Fitting a nanobody to an acidic ferredoxin surface

The target, the ferredoxin subunit of a bifunctional 3-phenylpropionate/cinnamic acid dioxygenase from Chloroflexota, presents many carboxylates beside a short run of aromatic residues. A binder must cover the greasy rings while replacing the hydrogen bonds that nearby acids lose when water is displaced. All structures here are models, and every effect on binding is predicted by scoring them rather than measured.

Target sequence: MYQKIGHLNDFKNNQIVTYFYDDREILTVKIQDEIFAVDNICSHAEEQLCEGAVIENEIECPRHGARFNLKTGEATEGPALLPIDTFNIKMSDNGDILIES

Starting nanobody: QVQLQESGGGLVQAGGSLRLSCAASGTGIYVYRMGWYRQAPGKERELVASIFLRGRIRYADSVKGRFTISRDNAKNTVYLQMNSLKPEDTAVYYCAVSAAIGGPYAPLQHYWGQGTQVTVSS

Folding the sequences together gives this model.
């Protein structure tokens, strides 16, 4: 089941947007025509990933330089050891961003 | 626009207790995540505790069992009860808030308080 969390217009001036869903902060990243969704809280140091940088298909934590793959959630550059949660996203015809429950 | 009012903190002996509070205010705000991070001199900022609108809670391992976070959703206020304080808890504590403005499904904006000094003497 899919539920609306946002809209493509939210990315007009930002590559990174965060939303509230299921009592969590969801980091969404738009790369070209794809949108990826992961937990906004870094597994290493509990930092907010929305303050970090997108490098290709990875998100870099603002502290210690930990990196995570946006599609799989896996840690790709230390010091992070554990993956972060990912979420399935699709876009509707009218530009709504939907998250799978 | 969100304004954060922090209170509490101060100097306390080891083994003592303090209670921090942080109230978020603003027109059309929907406050989802509230909590504290702390930063000691020469150290990196770290999460202390956070609580989401429906009660999901996270604690740093170093404070589990000693600190309790709670919130009053009607007042958009978060509380941190800090018991059994240790000298290593000495830091500036920053209120951190995530809120949507103008609607419950708007993108989240992130806000930081000015910081509250907590000093635990041995």
């Amino acid at each position: 089941m899919y539920q609306k969390i946002g809209h493509l217009n939210d990315f007009k001036n930002n590559q990174i947007v965060t939303y509230f869903y299921d009592d969590r902060e969801i980091l969404t990243v738009k790369i070209q025509d794809e949108i990826f969704a992961v937990d906004n809280i870094c597994s290493h140091a509990e930092e907010q990933l929305c303050e970090g940088a997108v490098i290709e298909n990875e998100i870099e934590c603002p502290r210690h330089g930990a990196r995570f793959n946006l599609k799989t959630g896996e840690a790709t550059e230390g010091p992070a050891l554990l993956p972060i949660d990912t979420f399935n996203i699709k876009m509707s015809d009218n530009g709504d961003i939907l998250i799978e429950s | 626009q969100v304004q954060l009012q922090e209170s509490g903190g101060g100097l306390v002996q080891a083994g003592g207790s303090l209670r921090l509070s942080c109230a978020a205010s603003g027109t059309g705000i929907y406050v989802y995540r509230m909590g504290w991070y702390r930063q000691a001199p020469g150290k990196e900022r770290e999460l202390v505790a956070s609580i989401f609108l429906r009660g999901r809670i996270r604690y740093a391992d170093s404070v589990k069992g000693r600190f309790t976070i709670s919130r009053d959703n009607a007042k958009n206020t978060v509380y941190l009860q800090m018991n059994s304080l240790k000298p290593e808890d000495t830091a500036v504590y920053y209120c951190a808030v995530s809120a949507a403005i103008g609607g419950p499904y708007a993108p989240l904006q992130h806000y930081w308080g000015q910081g509250t000094q907590v000093t635990v003497s041995s």

Numbering runs sequentially along each chain, without an antibody scheme, and edits always refer to the binder. At the start, the binder's CDR3 lies along target T18, Y19 and F20, its CDR2 gathers around target D23, and its framework faces target E46, E47 and E51.

Round 1 tries F52Q+G55F+L108I, which is predicted to impair binding. Binder F52 touches target F20, D23, R24 and E25, whereas glutamine reaches only D23. Phenylalanine at 55 gives up glycine's backbone hydrogen bond to that aspartate. Isoleucine keeps the contacts of binder L108, so the cost may lie in CDR2.

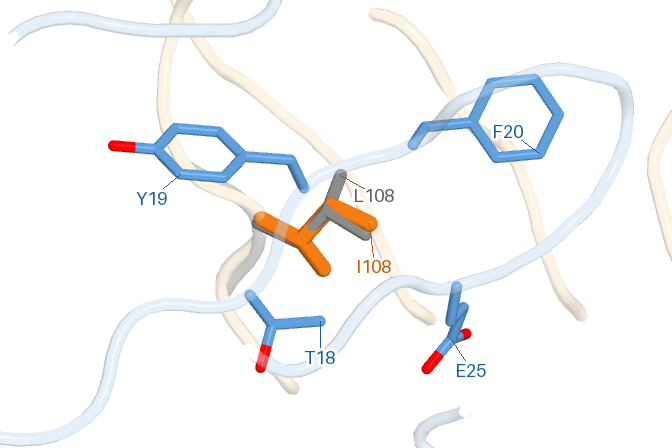
L108I beside target T18, Y19, F20 and E25, with the old side chain gray, the new one orange and target residues blue. Each close-up shows one of several predicted models, with close polar atoms joined by dashes; only those that persist from model to model count as bonds in the text.

In round 2, R58Y+L108F is predicted to be strongly deleterious. The edits remove a CDR2 salt bridge to target E46 and enlarge the side chain lying against the T18 strand. The complex cannot be modelled reliably, so neither edit can be singled out.

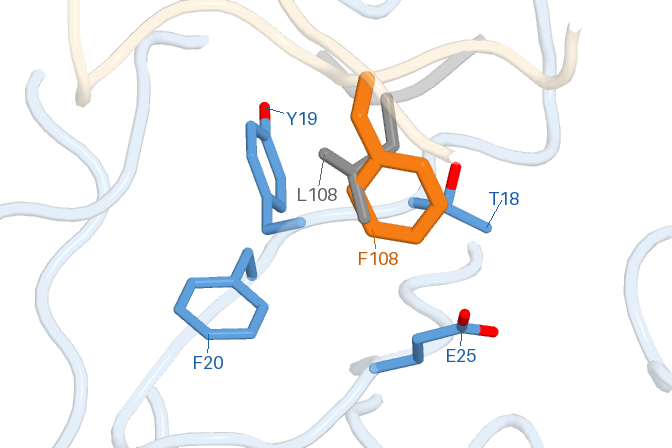
L108F with target T18, Y19, F20 and E25.

Round 3, R33H+R54Y+L108H, is predicted to impair binding severely. Again no dependable arrangement emerges. Removing two arginines, one of them against target D23, may weaken attraction to the acidic surface, and histidine is a more polar neighbor for the target's rings than leucine.

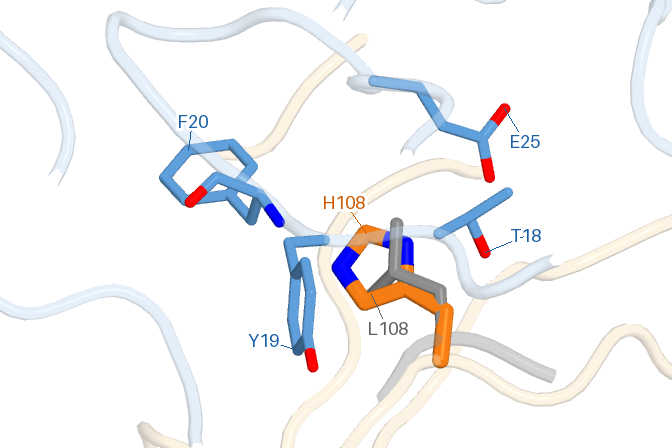
L108H with target T18, Y19, F20 and E25.

The round 4 pair, R54G+L108F, is predicted to be deleterious. Binder F108 retains leucine's contacts and adds a backbone hydrogen bond to target T18, while G54 keeps the backbone bond to target D23 but no longer packs against it. Binder L53 and G55 lose their own bonds to D23, and R45 its salt bridge to target E51, losses that may outweigh the gain.

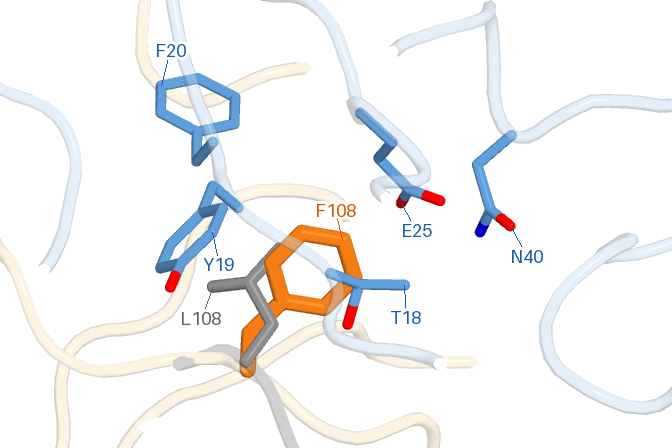
L108F among target T18, Y19, F20, E25 and N40.

Round 5 brings Y32F+L108F+H110Y, and the set is predicted to improve binding. In CDR1, F32 stays on target F20 without the hydroxyl, and F108 again makes the extra bond to target T18. Tyrosine at 110 keeps histidine's hydrogen bond to target E25 and lays its ring against E25 and Q48, while binder Y37 gains a bond to Q48. Such a ring plausibly suits this spot because it covers an acid while giving it a partner. The credit is shared, and all three edits enter the running best.

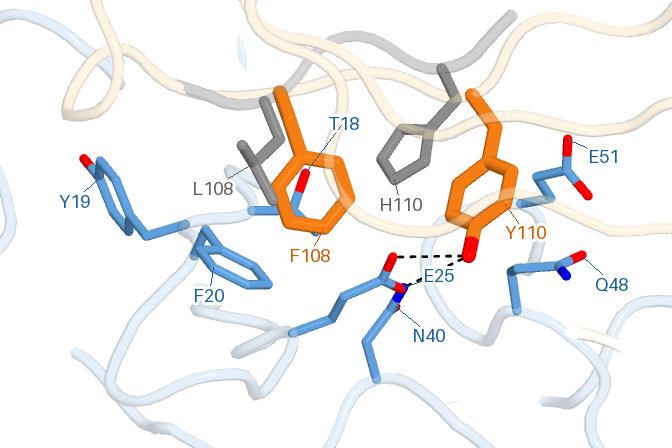
L108F and H110Y with target T18, Y19, F20, E25 and Q48.

With S98T+Y110S in round 6, binding is predicted to be greatly impaired. Threonine preserves the bond from binder position 98 to target E25. Serine at 110 bonds to target Q48 but loses tyrosine's packing and its bond to E25, suggesting that a hydroxyl needs the ring's reach.

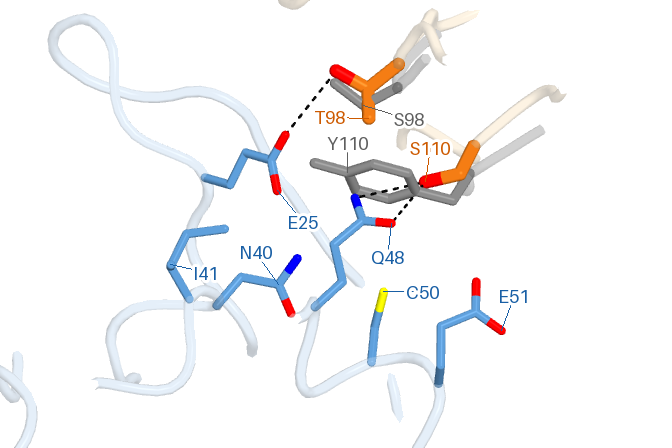
Y110S and S98T near target E25, Q48 and C50.

Round 7 tests R58S+P107G+F108I, which is predicted to be deleterious. Serine loses the contact with target E46, glycine gives up proline's packing on target D10, V17 and Y19, and isoleucine loses target F20 and one bond to T18. Each shrinks a side chain at the interface, so the cost may be spread among them.

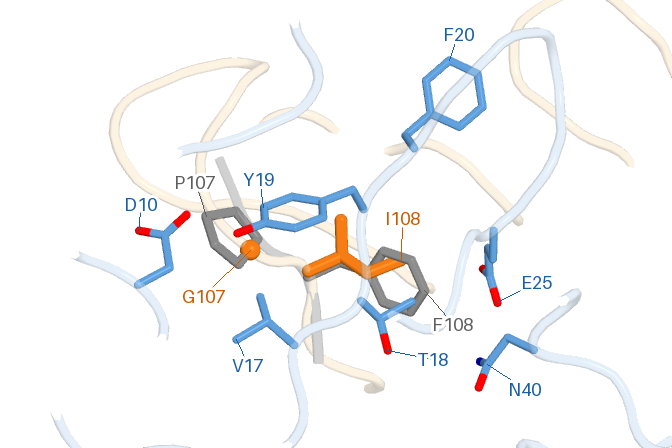
F108I and P107G with target D10, V17, T18, Y19 and F20.

F32L+S98Y, in round 8, is predicted to impair binding sharply. The model yields no trustworthy placement of the binder. Tyrosine may be too large where serine bonds to target E25, though the loss of the ring against target F20 could also matter.

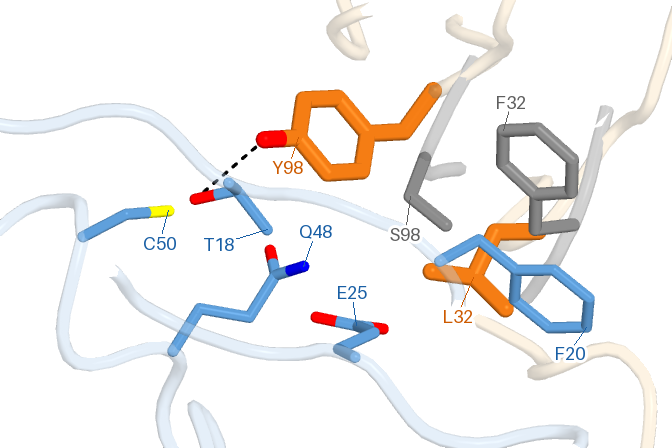
F32L and S98Y near target T18, F20 and E25.

In round 9, F32Q+F108Q+Y110T is predicted to be highly deleterious. Both glutamines still touch target F20, but Q108 and T110 lose contact with target E25, and binder Y37 loses its bonds to target E46 and Q48. New polar contacts from binder R33 apparently cannot make up for three missing rings.

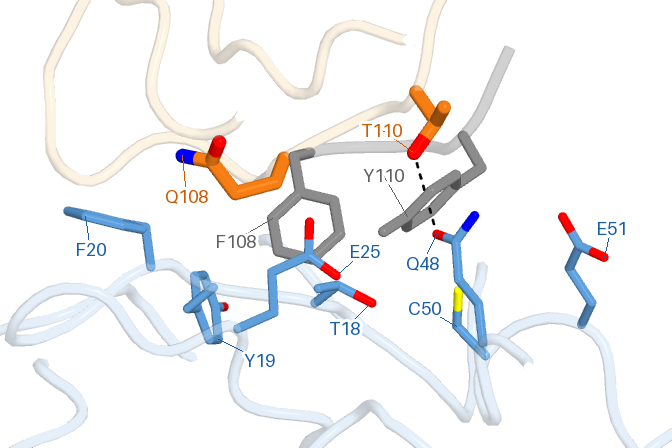
F108Q and Y110T with target T18, Y19, F20, E25 and Q48.

Round 10 introduces L53M+P107R and is predicted to impair binding heavily. Binder L53 rests on target F20, and P107 on D10, V17 and Y19 of the target. Both give way to longer, more flexible side chains, which may fit these spots poorly, but the resulting model is too uncertain to tell.

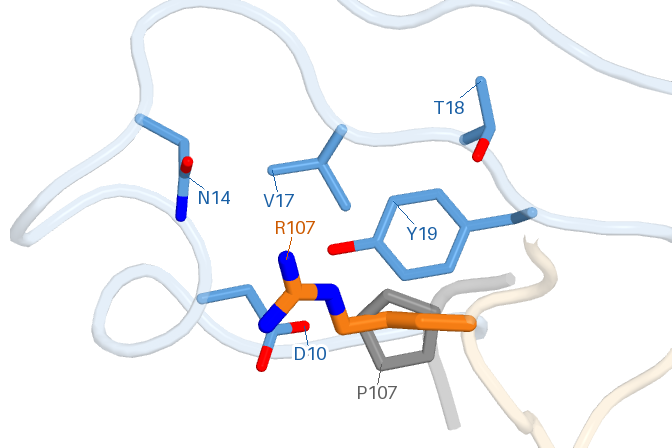
P107R near target D10, V17 and Y19.

The round 11 edits, R54G+R58Y, are predicted to be beneficial. Binder G54 keeps the backbone bond to target D23, and Y58 packs against target E46, although the arginines' salt bridges to target D22 and E46 disappear. Binder R33 gains hydrogen bonds to the target's E46 backbone and Q48, and binder L47 gains one to target E47. Exposed salt bridges often contribute little, so a better seat on this loop may outweigh them. Both edits join the running best. Each appeared earlier alongside L108F with the opposite outcome, so context evidently matters.

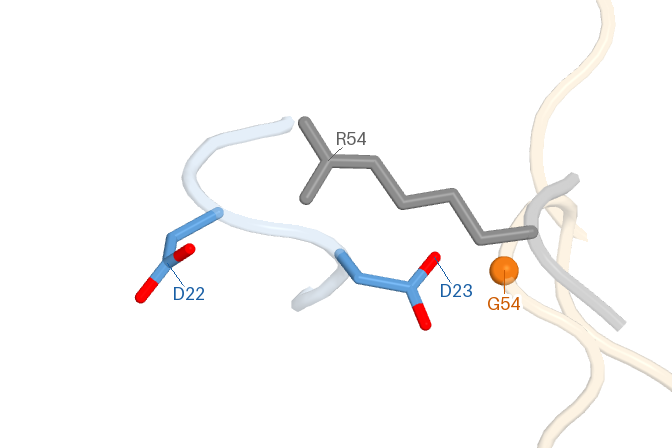
R54G beside target D22 and D23.

For round 12, F32V+L53I is predicted to be very deleterious. Both new side chains touch target F20, yet binder R33 loses its contacts with target I41, E46 and Q48. The beta-branched residues may shift the loops enough to unseat that arginine.

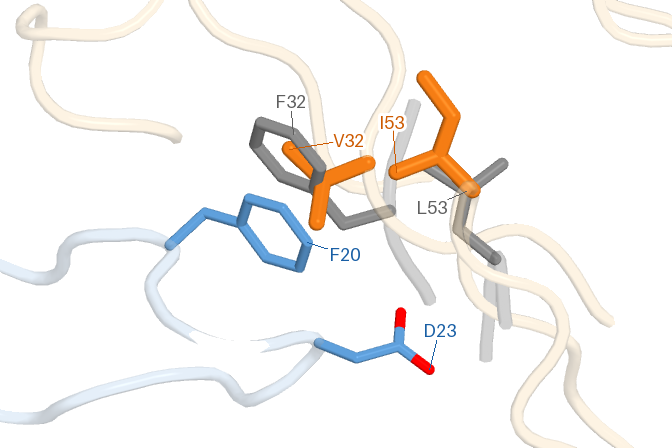
L53I and F32V with target F20 and D23.

Round 13 combines L53F+G54I+Y110L, which is predicted to impair binding substantially. Binder F53 finds no lasting partner, and I54 trades the backbone bond to target D23 for simple packing. Leucine at 110 touches target Q48 and E51 but cannot donate a hydrogen bond to E25. Two polar links are thus exchanged for nonpolar contact with acids, probably a poor bargain.

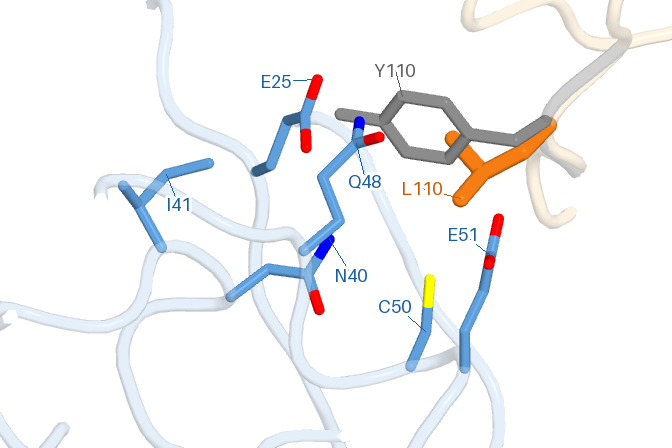
Y110L near target E25, Q48, C50 and E51.

In round 14, Y58N+Y110R is predicted to be strongly deleterious. Asparagine still touches target E46, but arginine keeps only target Q48, losing tyrosine's contacts with E25 and C50. Binder R33 and L47 also lose their bonds to target E46 and E47. The added positive charge finds no salt bridge of its own, even among so many acids.

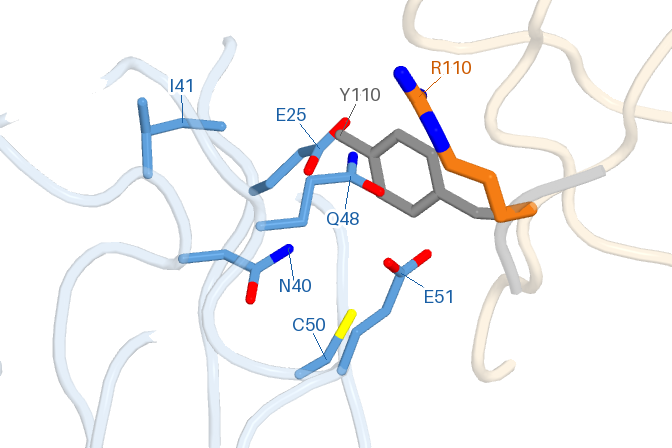
Y110R near target E25, Q48, C50 and E51.

Round 15 tries I57T+Y105F, a pair predicted to impair binding greatly. Binder position 57 has no persistent target contact before or after, and either ring at 105 only grazes target I5 and Y19. Binder R33 loses its hold on target I41, E46 and Q48, but the edited residues' contacts do not explain why.

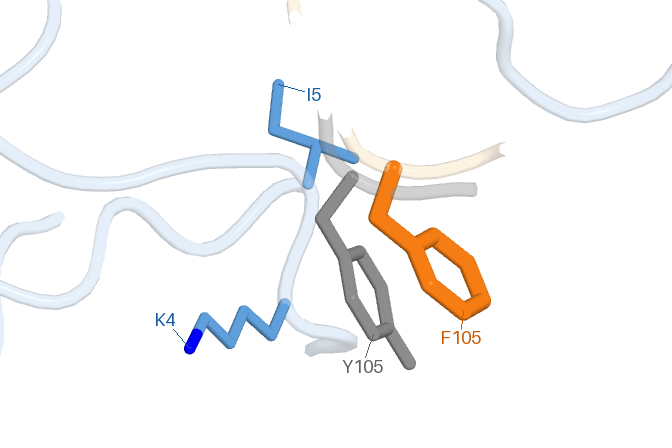
Y105F beside target K4 and I5.

Round 16 tries I57T+G103S+Y105F, a set predicted to improve binding. Contacts are essentially those of the running best, and binder position 103 makes no lasting contact as glycine or serine. G103S alone separates this variant from the previous one, so it accounts for the reversal in this background. Serine may restrain CDR3, though the contacts offer no explanation. All three edits are carried forward.

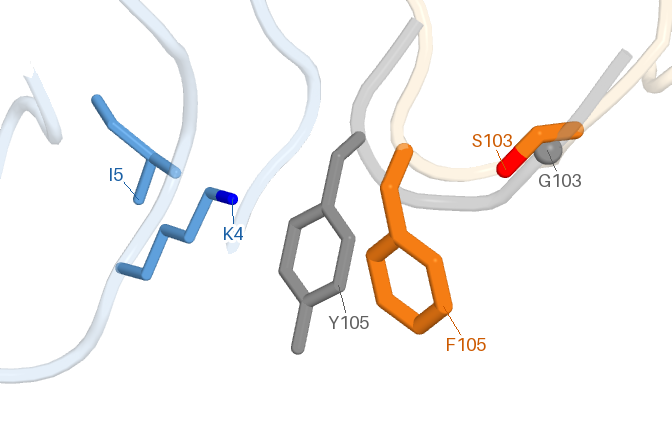
Y105F and G103S with target K4 and I5.

In round 17, F52Y+P107K is predicted to be severely deleterious. Tyrosine only brushes target D23, E25 and I41, where phenylalanine packs against them. Lysine keeps target V17 and Y19 but loses D10, despite their opposite charges. Looser packing at either position could be responsible.

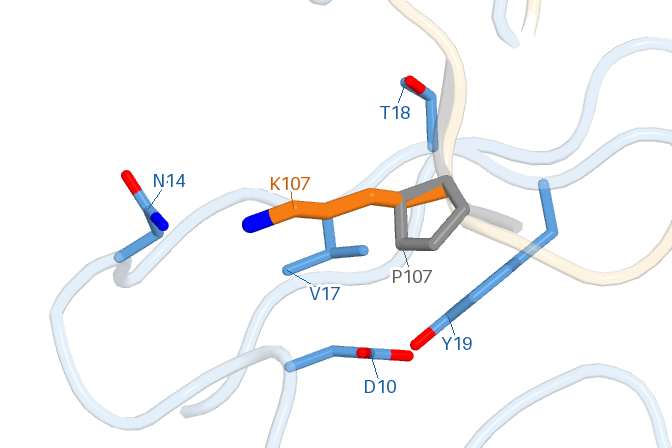
P107K near target D10, V17 and Y19.

The best design overall comes from round 16 and carries Y32F+R54G+I57T+R58Y+G103S+Y105F+L108F+H110Y. Its interface is modelled with confidence, and it is predicted to bind far better than the starting nanobody.

Final sequence: QVQLQESGGGLVQAGGSLRLSCAASGTGIYVFRMGWYRQAPGKERELVASIFLGGRTYYADSVKGRFTISRDNAKNTVYLQMNSLKPEDTAVYYCAVSAAIGSPFAPFQYYWGQGTQVTVSS

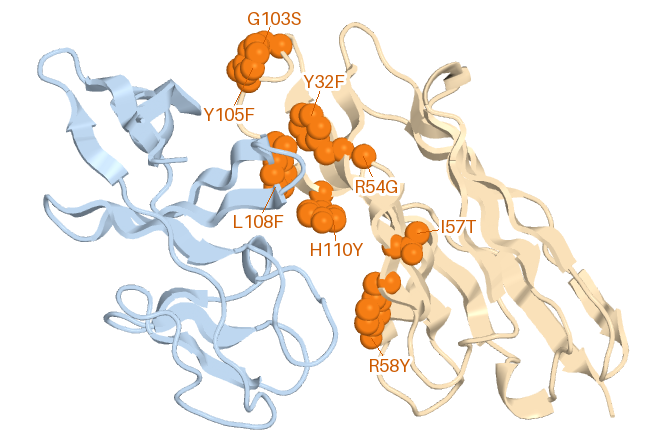
The whole final complex, with the target pale blue, the binder pale orange and side chains that differ from the start as orange spheres.

For this target, the predictions favor nonpolar cover on the strand from V17 to F20, supplied by binder F32, L53, P107 and F108, with backbone bonds from 108 to target T18. Target E25 is best served by a small hydroxyl at binder 98 and a tyrosine at 110, which also covers target Q48 and C50. Around target D23, the preferred arrangement has F52 packing and glycine at 54 bonding through its backbone. The target's E46 to E51 stretch is held by binder Y58, L47, Y37 and W112, together with R33, whose bonds there vanish in several variants predicted to bind worse. Serine is favored at binder 103 alongside T57 and F105.

Because edits came in groups, most single preferences remain inferences. The predictions disfavor replacing the rings at binder 32, 52 and 110 with nonaromatic side chains, adding bulk at 98, and giving up proline at 107. They also give no support to placing lysine or arginine at 107 or 110 simply because the target is acidic.